# A nanobody against an ASCH domain-containing protein

A tryptophan, set among proline, leucine and aromatic side chains, marked the binding site on the target, an ASCH domain-containing protein from a viral metagenome. All structures and binding outcomes here were predicted, and none was measured.

Target sequence: MSIYEKNLSEPWFSLMHCGIKKVEGRLNKGDFANMNIGDFIIFTNNELGFERKLKIRIKHISYYDNFEIYLEKETLDRCLPTLYNIEDGLKVYYKFYSKSDELEYKIKAFTFAV

Starting nanobody: QVQLQESGGGLVMTGGSLRLSCAVSGRTNGIYVMAWFRQAPGKEREFVSGMLLLLGTTYSADSVKDRFTISRDKTKNTVYLQMNSLKPEDTAVYYCAADLPGPDSNPYNPKEYDYWGQGTQVTVSS

Predicted complex (target, then binder):
């Protein structure tokens, strides 16, 4: 059992904190590649002028070739609640990740116990 | 496509108040953060105040957080910046901006905002 600390931006931090966001998808690299079922992630958010933390346990792990398949299979409602179409969902990730990194590392999806 | 249009700028004396408006039009269901930035002559755009639209949570730069208040009228699709106790240092072009943040975004960085208004001039005289 390991504990990892990672940032999570608004609105996704608050949506996860209140139990609406059920799944987090990241590139399968670095610390994320090392995470296993039963491990903990402490998500940190500082953008509101003070530090907030949310400790969650990894309940399930799934792998996808790209973010489009990830959003289709895990559903937009669980991954990016309040968005209504995949196109907007993809903009969330491609603002941050390149297509070449997506191809190289692929997607690791974490489902959490609250 | 989201479009943003600022209004309400002008000339005001030190200690005065202004309220800026940002009218939002077009498709808005992918916009989660609204913010005001400002740019003084010879300087970079800097963060002023922002709002997380889903929860209504607001945050402001330390230099303005006791004087400026961001607010929203959902029925008019309009975001406001109430500026009180204005100082000559507040003179700038004020911009409204909107974003759909990524998982590890920085809302204080103007480069992360996808949508911008054209700006409104605020001038604070002695």
């Amino acid at each position: 059992m390991s504990i990892y600390e990672k940032n999570l931006s608004e609105p996704w931090f608050s949506l996860m904190h209140c139990g609406i966001k059920k799944v987090e998808g990241r590139l399968n690299k670095g610390d994320f590649a090392n995470m296993n079922i039963g491990d903990f992630i402490i998500f940190t958010n500082n953008e509101l002028g003070f530090e907030r933390k949310l400790k969650i346990r990894i309940k399930h792990i799934s792998y996808y070739d790209n973010f489009e398949i990830y959003l289709e299979k895990e559903t937009l409602d669980r991954c990016l609640p309040t968005l209504y179409n995949i196109e907007d969902g993809l903009k969330v990730y491609y603002k941050f990740y390149s297509k070449s990194d997506e191809l190289e590392y692929k997607i690791k999806a974490f489902t959490f116990a609250v | 496509q989201v479009q943003l249009q600022e209004s309400g700028g002008g000339l005001v004396m030190t200690g005065g108040s202004l309220r800026l408006s940002c009218a939002v039009s077009g498709r808005t269901n992918g916009i989660y953060v609204m913010a005001w930035f400002r740019q003084a002559p010879g300087k970079e755009r800097e963060f002023v105040s922002g709002m997380l639209l889903l929860l209504g949570t607001t945050y402001s730069a330390d230099s303005v957080k006791d004087r400026f208040t961001i607010s929203r009228d959902k029925t008019k699709n309009t975001v406001y910046l109430q500026m009180n106790s204005l100082k000559p240092e507040d003179t700038a072009v004020y911009y409204c901006a909107a974003d759909l943040p990524g998982p590890d975004s920085n809302p204080y960085n103007p480069k992360e905002y996808d949508y911008w208004g054209q700006g409104t001039q605020v001038t604070v005289s002695s």

Numbering is sequential along each chain and follows no antibody scheme. In the starting model, the nanobody's CDR3 ran past target S9, W12, K95 and F96. CDR1 lay against target T82 to Y84, and CDR2 reached target L15 and L48. Each round mutated the working design, the best one found so far.

## CDR1 and CDR3 around the tryptophan

Round 1, N29→I + G102→Y, gave a large predicted loss. Binder N29 had rested on target Y84, while G102 sat close to target S9, W12, V92 and K95. The mutant could not be placed reliably. A tyrosine may have lacked room, but neither mutation was tested alone.

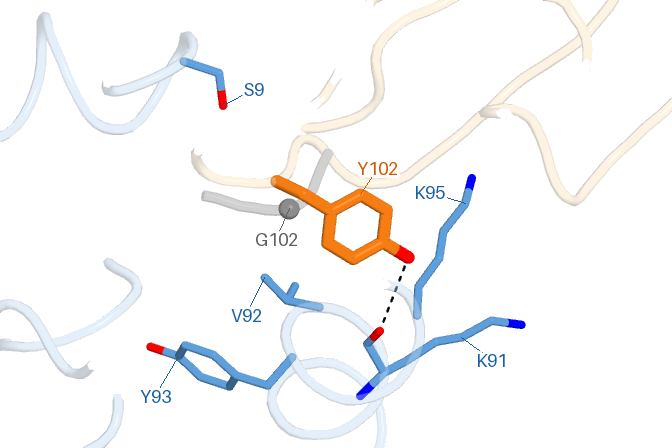
G102→Y near target S9, V92 and K95, with the old side chain gray, the new one orange and target residues blue. Dashes in these pictures mark polar contacts in a single prediction; the text counts only contacts that most of the models share.

In round 2, R27→H + S105→G was strongly disfavored by the calculation. Binder R27 had formed a salt bridge with target D88, and the backbone of S105 a hydrogen bond with target S9. A shorter, mostly neutral histidine would be a poor substitute in that bridge, though no dependable model emerged to show it.

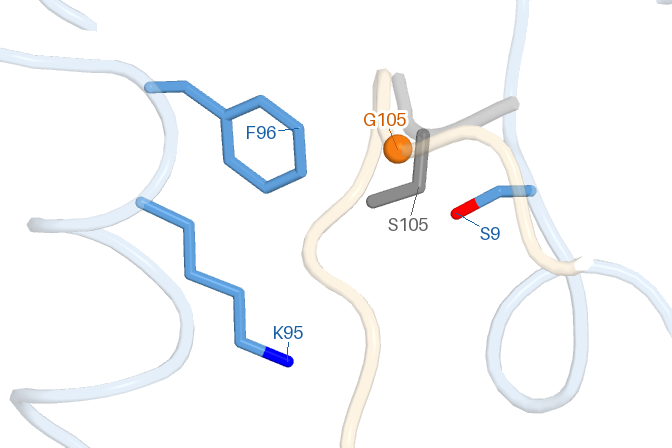
S105→G beside target S9, K95 and F96.

With I31→S + P103→L in round 3, the modelled interface improved greatly, and this became the working design. In CDR1, I31 had made no lasting contact, whereas serine lay against target W12 and hydrogen-bonded to T82. In CDR3, leucine kept proline's backbone bonds to target S9 and its contact with F96, and exchanged V92 for R26 and Y93. Binder Y32 lost its hold on target P11, T82 and L83. The new hydroxyl, leucine's longer nonpolar reach, or both presumably outweighed that cost.

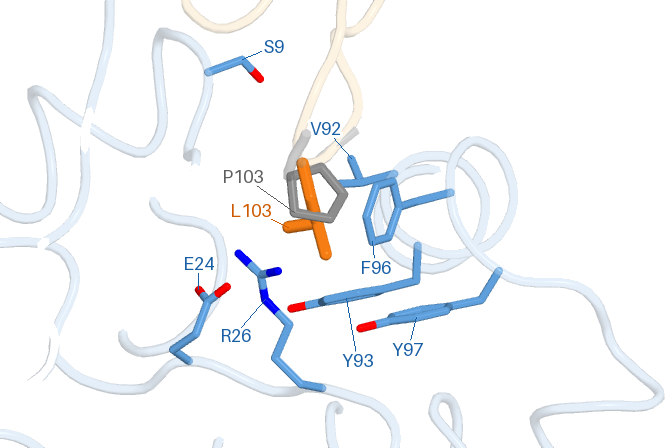
P103→L among target S9, R26, Y93 and F96.

## CDR1 beside target Y84

Round 4 combined N29→Y + S105→G, and the modelled interaction became much weaker. Tyrosine lost asparagine's contact with target Y84 and found no steady replacement, and binder S31 left target W12. Glycine preserved the backbone bond to target S9. New salt bridges from binder D99 and D114 to target K91 suggested a shifted pose, perhaps to accommodate the ring.

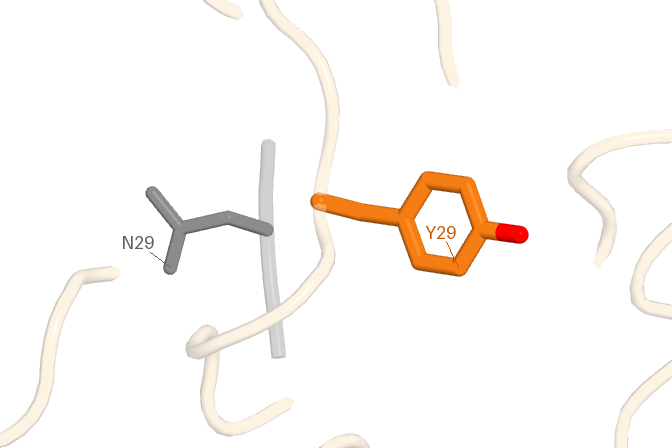
N29→Y, with the old binder laid onto the new pose and no target residue near enough to draw.

N29→T + Y115→H, in round 5, was predicted to impair binding. Threonine touched target L83 as well as Y84, while histidine in CDR3 gave up tyrosine's faint contact with target K91. These small changes did not explain the loss.

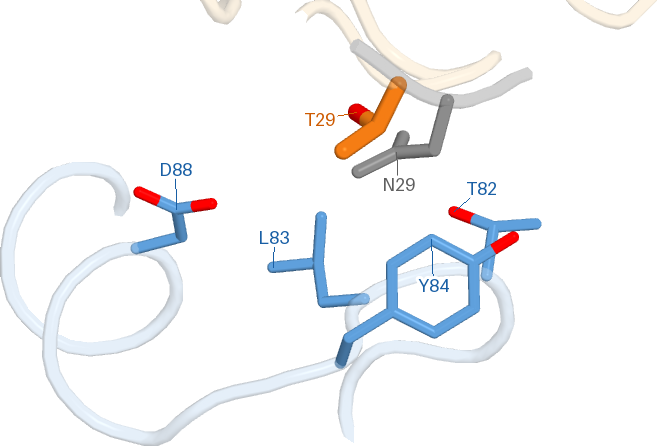
N29→T beside target L83, Y84 and D88.

Round 6, N29→S + T57→I, brought a predicted gain, and both mutations were carried forward. The partners stayed the same: target Y84 for position 29, and target L48 for position 57 in CDR2. Isoleucine plausibly suited that leucine better than polar threonine had, although the compact serine could equally have contributed.

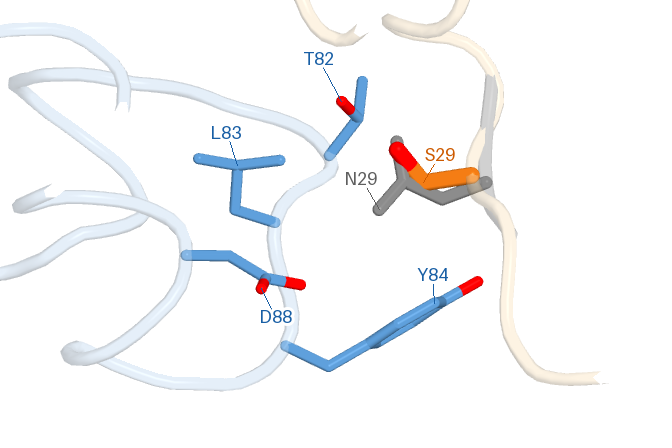
N29→S beside target L83, Y84 and D88.

## CDR3 between target S9 and K95

In round 7, S31→L + G102→W caused the modelled interface to deteriorate sharply. Binder S31 had engaged target W12 and T82, and the G102 backbone had hydrogen-bonded to target S9 and W12. The mutant's position was uncertain. Leucine removed a hydroxyl, and both substitutions probably crowded a close fit.

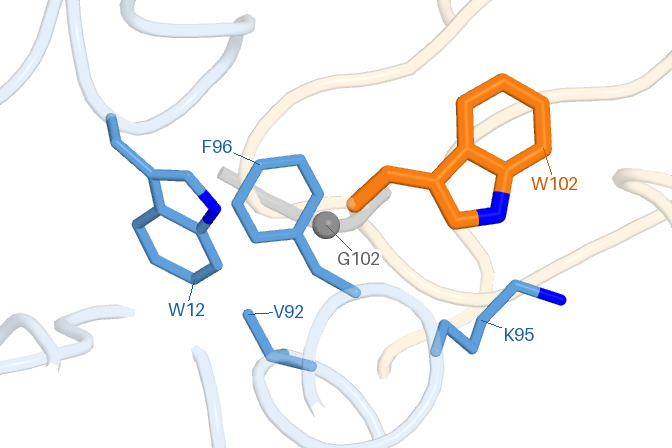
G102→W among target W12, V92, K95 and F96.

Round 8 paired D99→F + L103→N, for a large predicted loss. Phenylalanine only grazed target K95, where aspartate had made a salt bridge. Asparagine kept the backbone bonds to target S9 and added a hydrogen bond to E24, but lost Y93 and F96. A polar bond may have been poor compensation for packing against those rings, although the effect of F99 could not be separated.

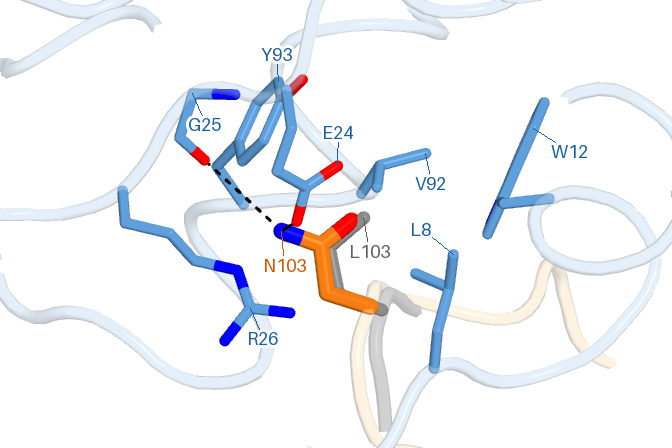
L103→N among target W12, E24, R26 and Y93.

## CDR2 and the flanks of CDR3

Y32→F + L54→I left predicted binding about the same in round 9, and the working design was retained. In CDR1, Y32 had only brushed target D88, and phenylalanine had no stable partner. In CDR2, isoleucine covered target L15 and T82 as leucine had, consistent with an exchange of similar nonpolar groups.

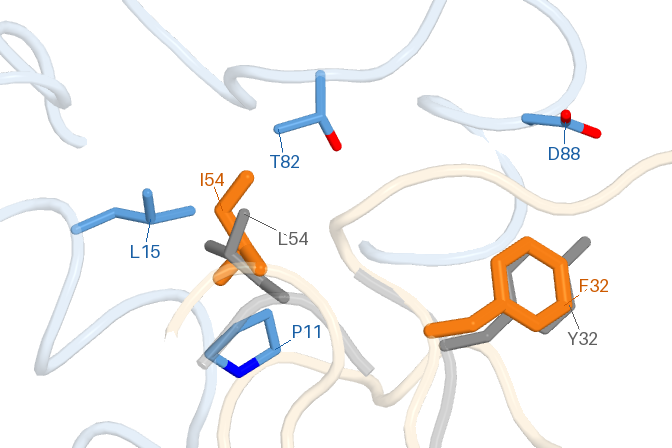
Y32→F + L54→I near target P11, L15, T82 and D88.

Round 10 made the single CDR2 mutation L55→G, which the calculation strongly disfavored. Leucine had only skimmed target S14, yet without it no reliable complex was obtained. So light a contact did not account for this; glycine may have made the loop too flexible.

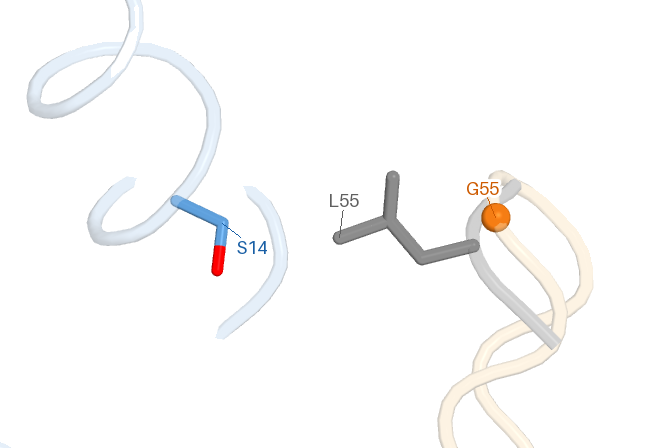
L55→G beside target S14.

Round 11 changed D99→L alone, and the modelled interaction grew stronger, so leucine entered the working design. The salt bridge to target K95 gave way to a glancing contact, and binder Q1, L100 and E112 lost contacts with target K91, L83 and K95 respectively. The contacts therefore did not explain the gain. Binder D114 still paired with that lysine, so a second carboxylate may not have repaid the cost of shedding its water.

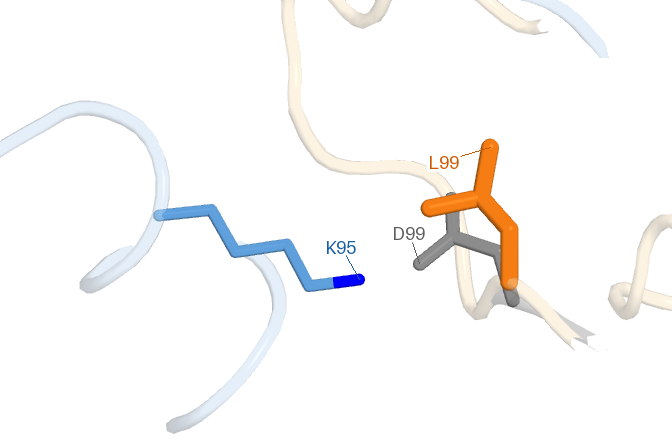
D99→L beside target K95.

In round 12, L55→G + S105→T was predicted to impair binding severely. Glycine lost leucine's light contacts with target E10 and S14. In CDR3, T105 made a backbone hydrogen bond to target S9, which serine had by then only grazed, but binder G102 lost its own bond there, suggesting a rearranged loop.

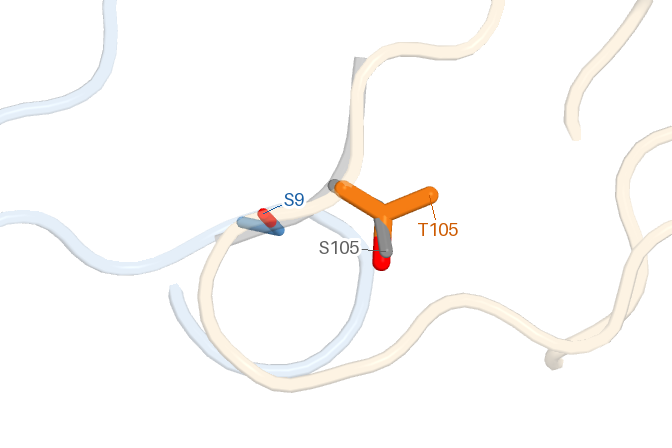
S105→T beside target S9.

Round 13, G102→R + L103→F, produced a large predicted loss. Both original residues had bonded to target S9 through their backbones, with L103 nestled against target R26, Y93 and F96. No trustworthy pose resulted. All three bulky replacements of G102 shared that fate, which pointed to crowding, though each came with another mutation.

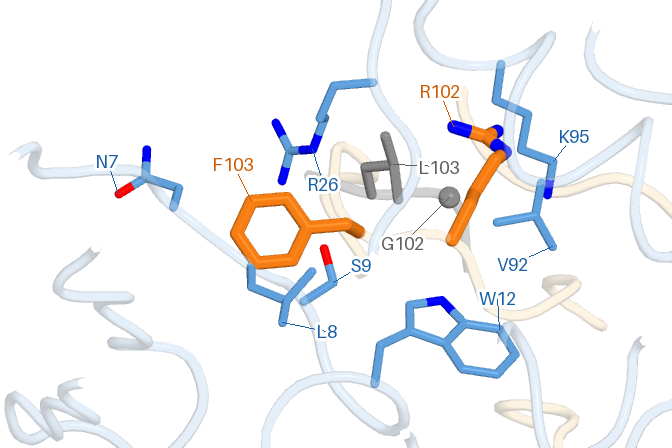
G102→R + L103→F laid onto the earlier design's pose, near target S9, W12, R26 and V92.

Round 14 applied L55→G alone to the design carrying L99, and the modelled interface deteriorated. The faint contacts with target E10 and S14 vanished, while binder Y59 gained one with target L48. A looser CDR2 remained a plausible cause. The loss was smaller than in round 12, implying that S105→T had added harm there.

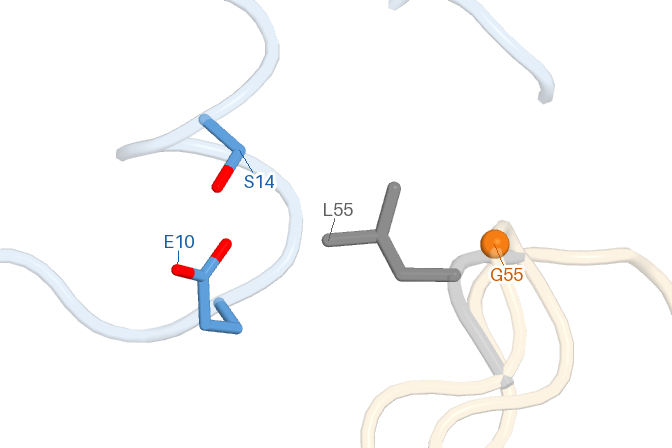
L55→G beside target E10 and S14.

## The charged patches at target E47 and K91

V33→I in round 15 made no appreciable difference to predicted binding and was not kept. This CDR1 valine had no persistent target contact, and the extra carbon only just reached target E47. Binder Y59 and P101 picked up contacts with target L48 and E10, without evident benefit.

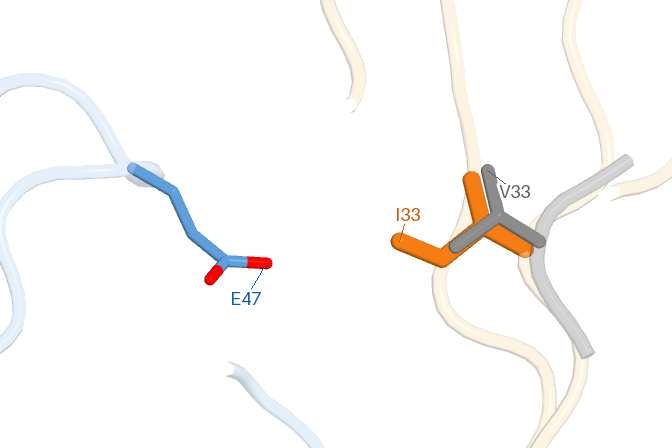
V33→I beside target E47.

With L100→E + P107→K in round 16, the modelled interaction weakened greatly. Both new CDR3 side chains formed salt bridges, E100 with target K91 and K107 with target E47, on which proline had rested. However, leucine's packing against target D88 and V92 disappeared, and binder S29 and S31 lost their contacts with target Y84, W12 and T82. The charge pairs apparently could not make up for the lost fit.

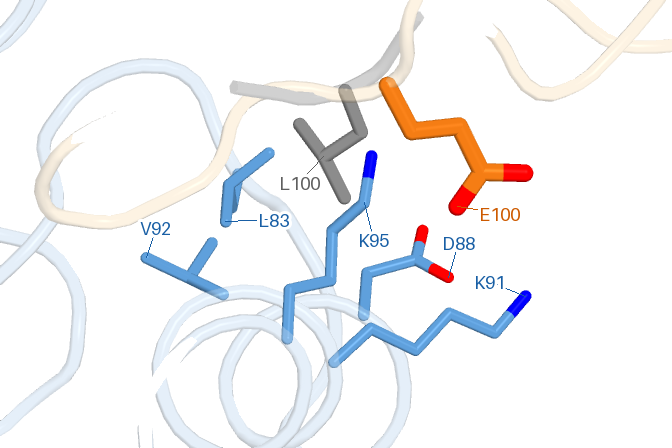
L100→E among target D88, K91, V92 and K95.

## The whole interface

The best design came from round 11 and carried N29→S + I31→S + T57→I + D99→L + P103→L. Its interface was modelled with confidence, and it was strongly favored over the starting nanobody.

Final sequence: QVQLQESGGGLVMTGGSLRLSCAVSGRTSGSYVMAWFRQAPGKEREFVSGMLLLLGITYSADSVKDRFTISRDKTKNTVYLQMNSLKPEDTAVYYCAALLPGLDSNPYNPKEYDYWGQGTQVTVSS

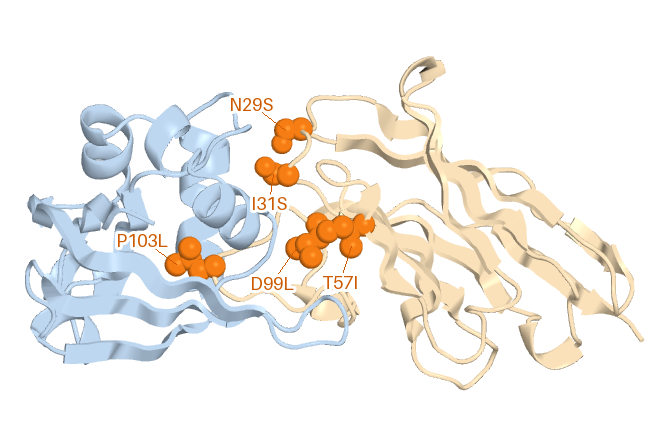
The final complex, with the target pale blue, the binder pale orange and side chains that differ from the start as orange spheres.

The predictions favored a binder whose CDR3 backbone, at positions 101 to 103, hydrogen-bonded to target S9 and W12. They preferred glycine at 102, leucine at 103 against target R26, Y93 and F96, and leucine at 100 against target V92. Binder D114 supplied the charge partner for target K95, while position 99 did better as leucine than as aspartate. On the flanks, the favored design had small serines at 29 and 31, facing target Y84, W12 and T82, and aliphatic side chains at 54, 55 and 57. Of these preferences, only those at 55 and 99 were isolated by single mutations.

The calculations argued against glycine at binder position 55 and, from paired mutations, against bulk at 29, 31 or 102, threonine at 105, and polar replacements for L100 or L103, even when these added a hydrogen bond or salt bridge.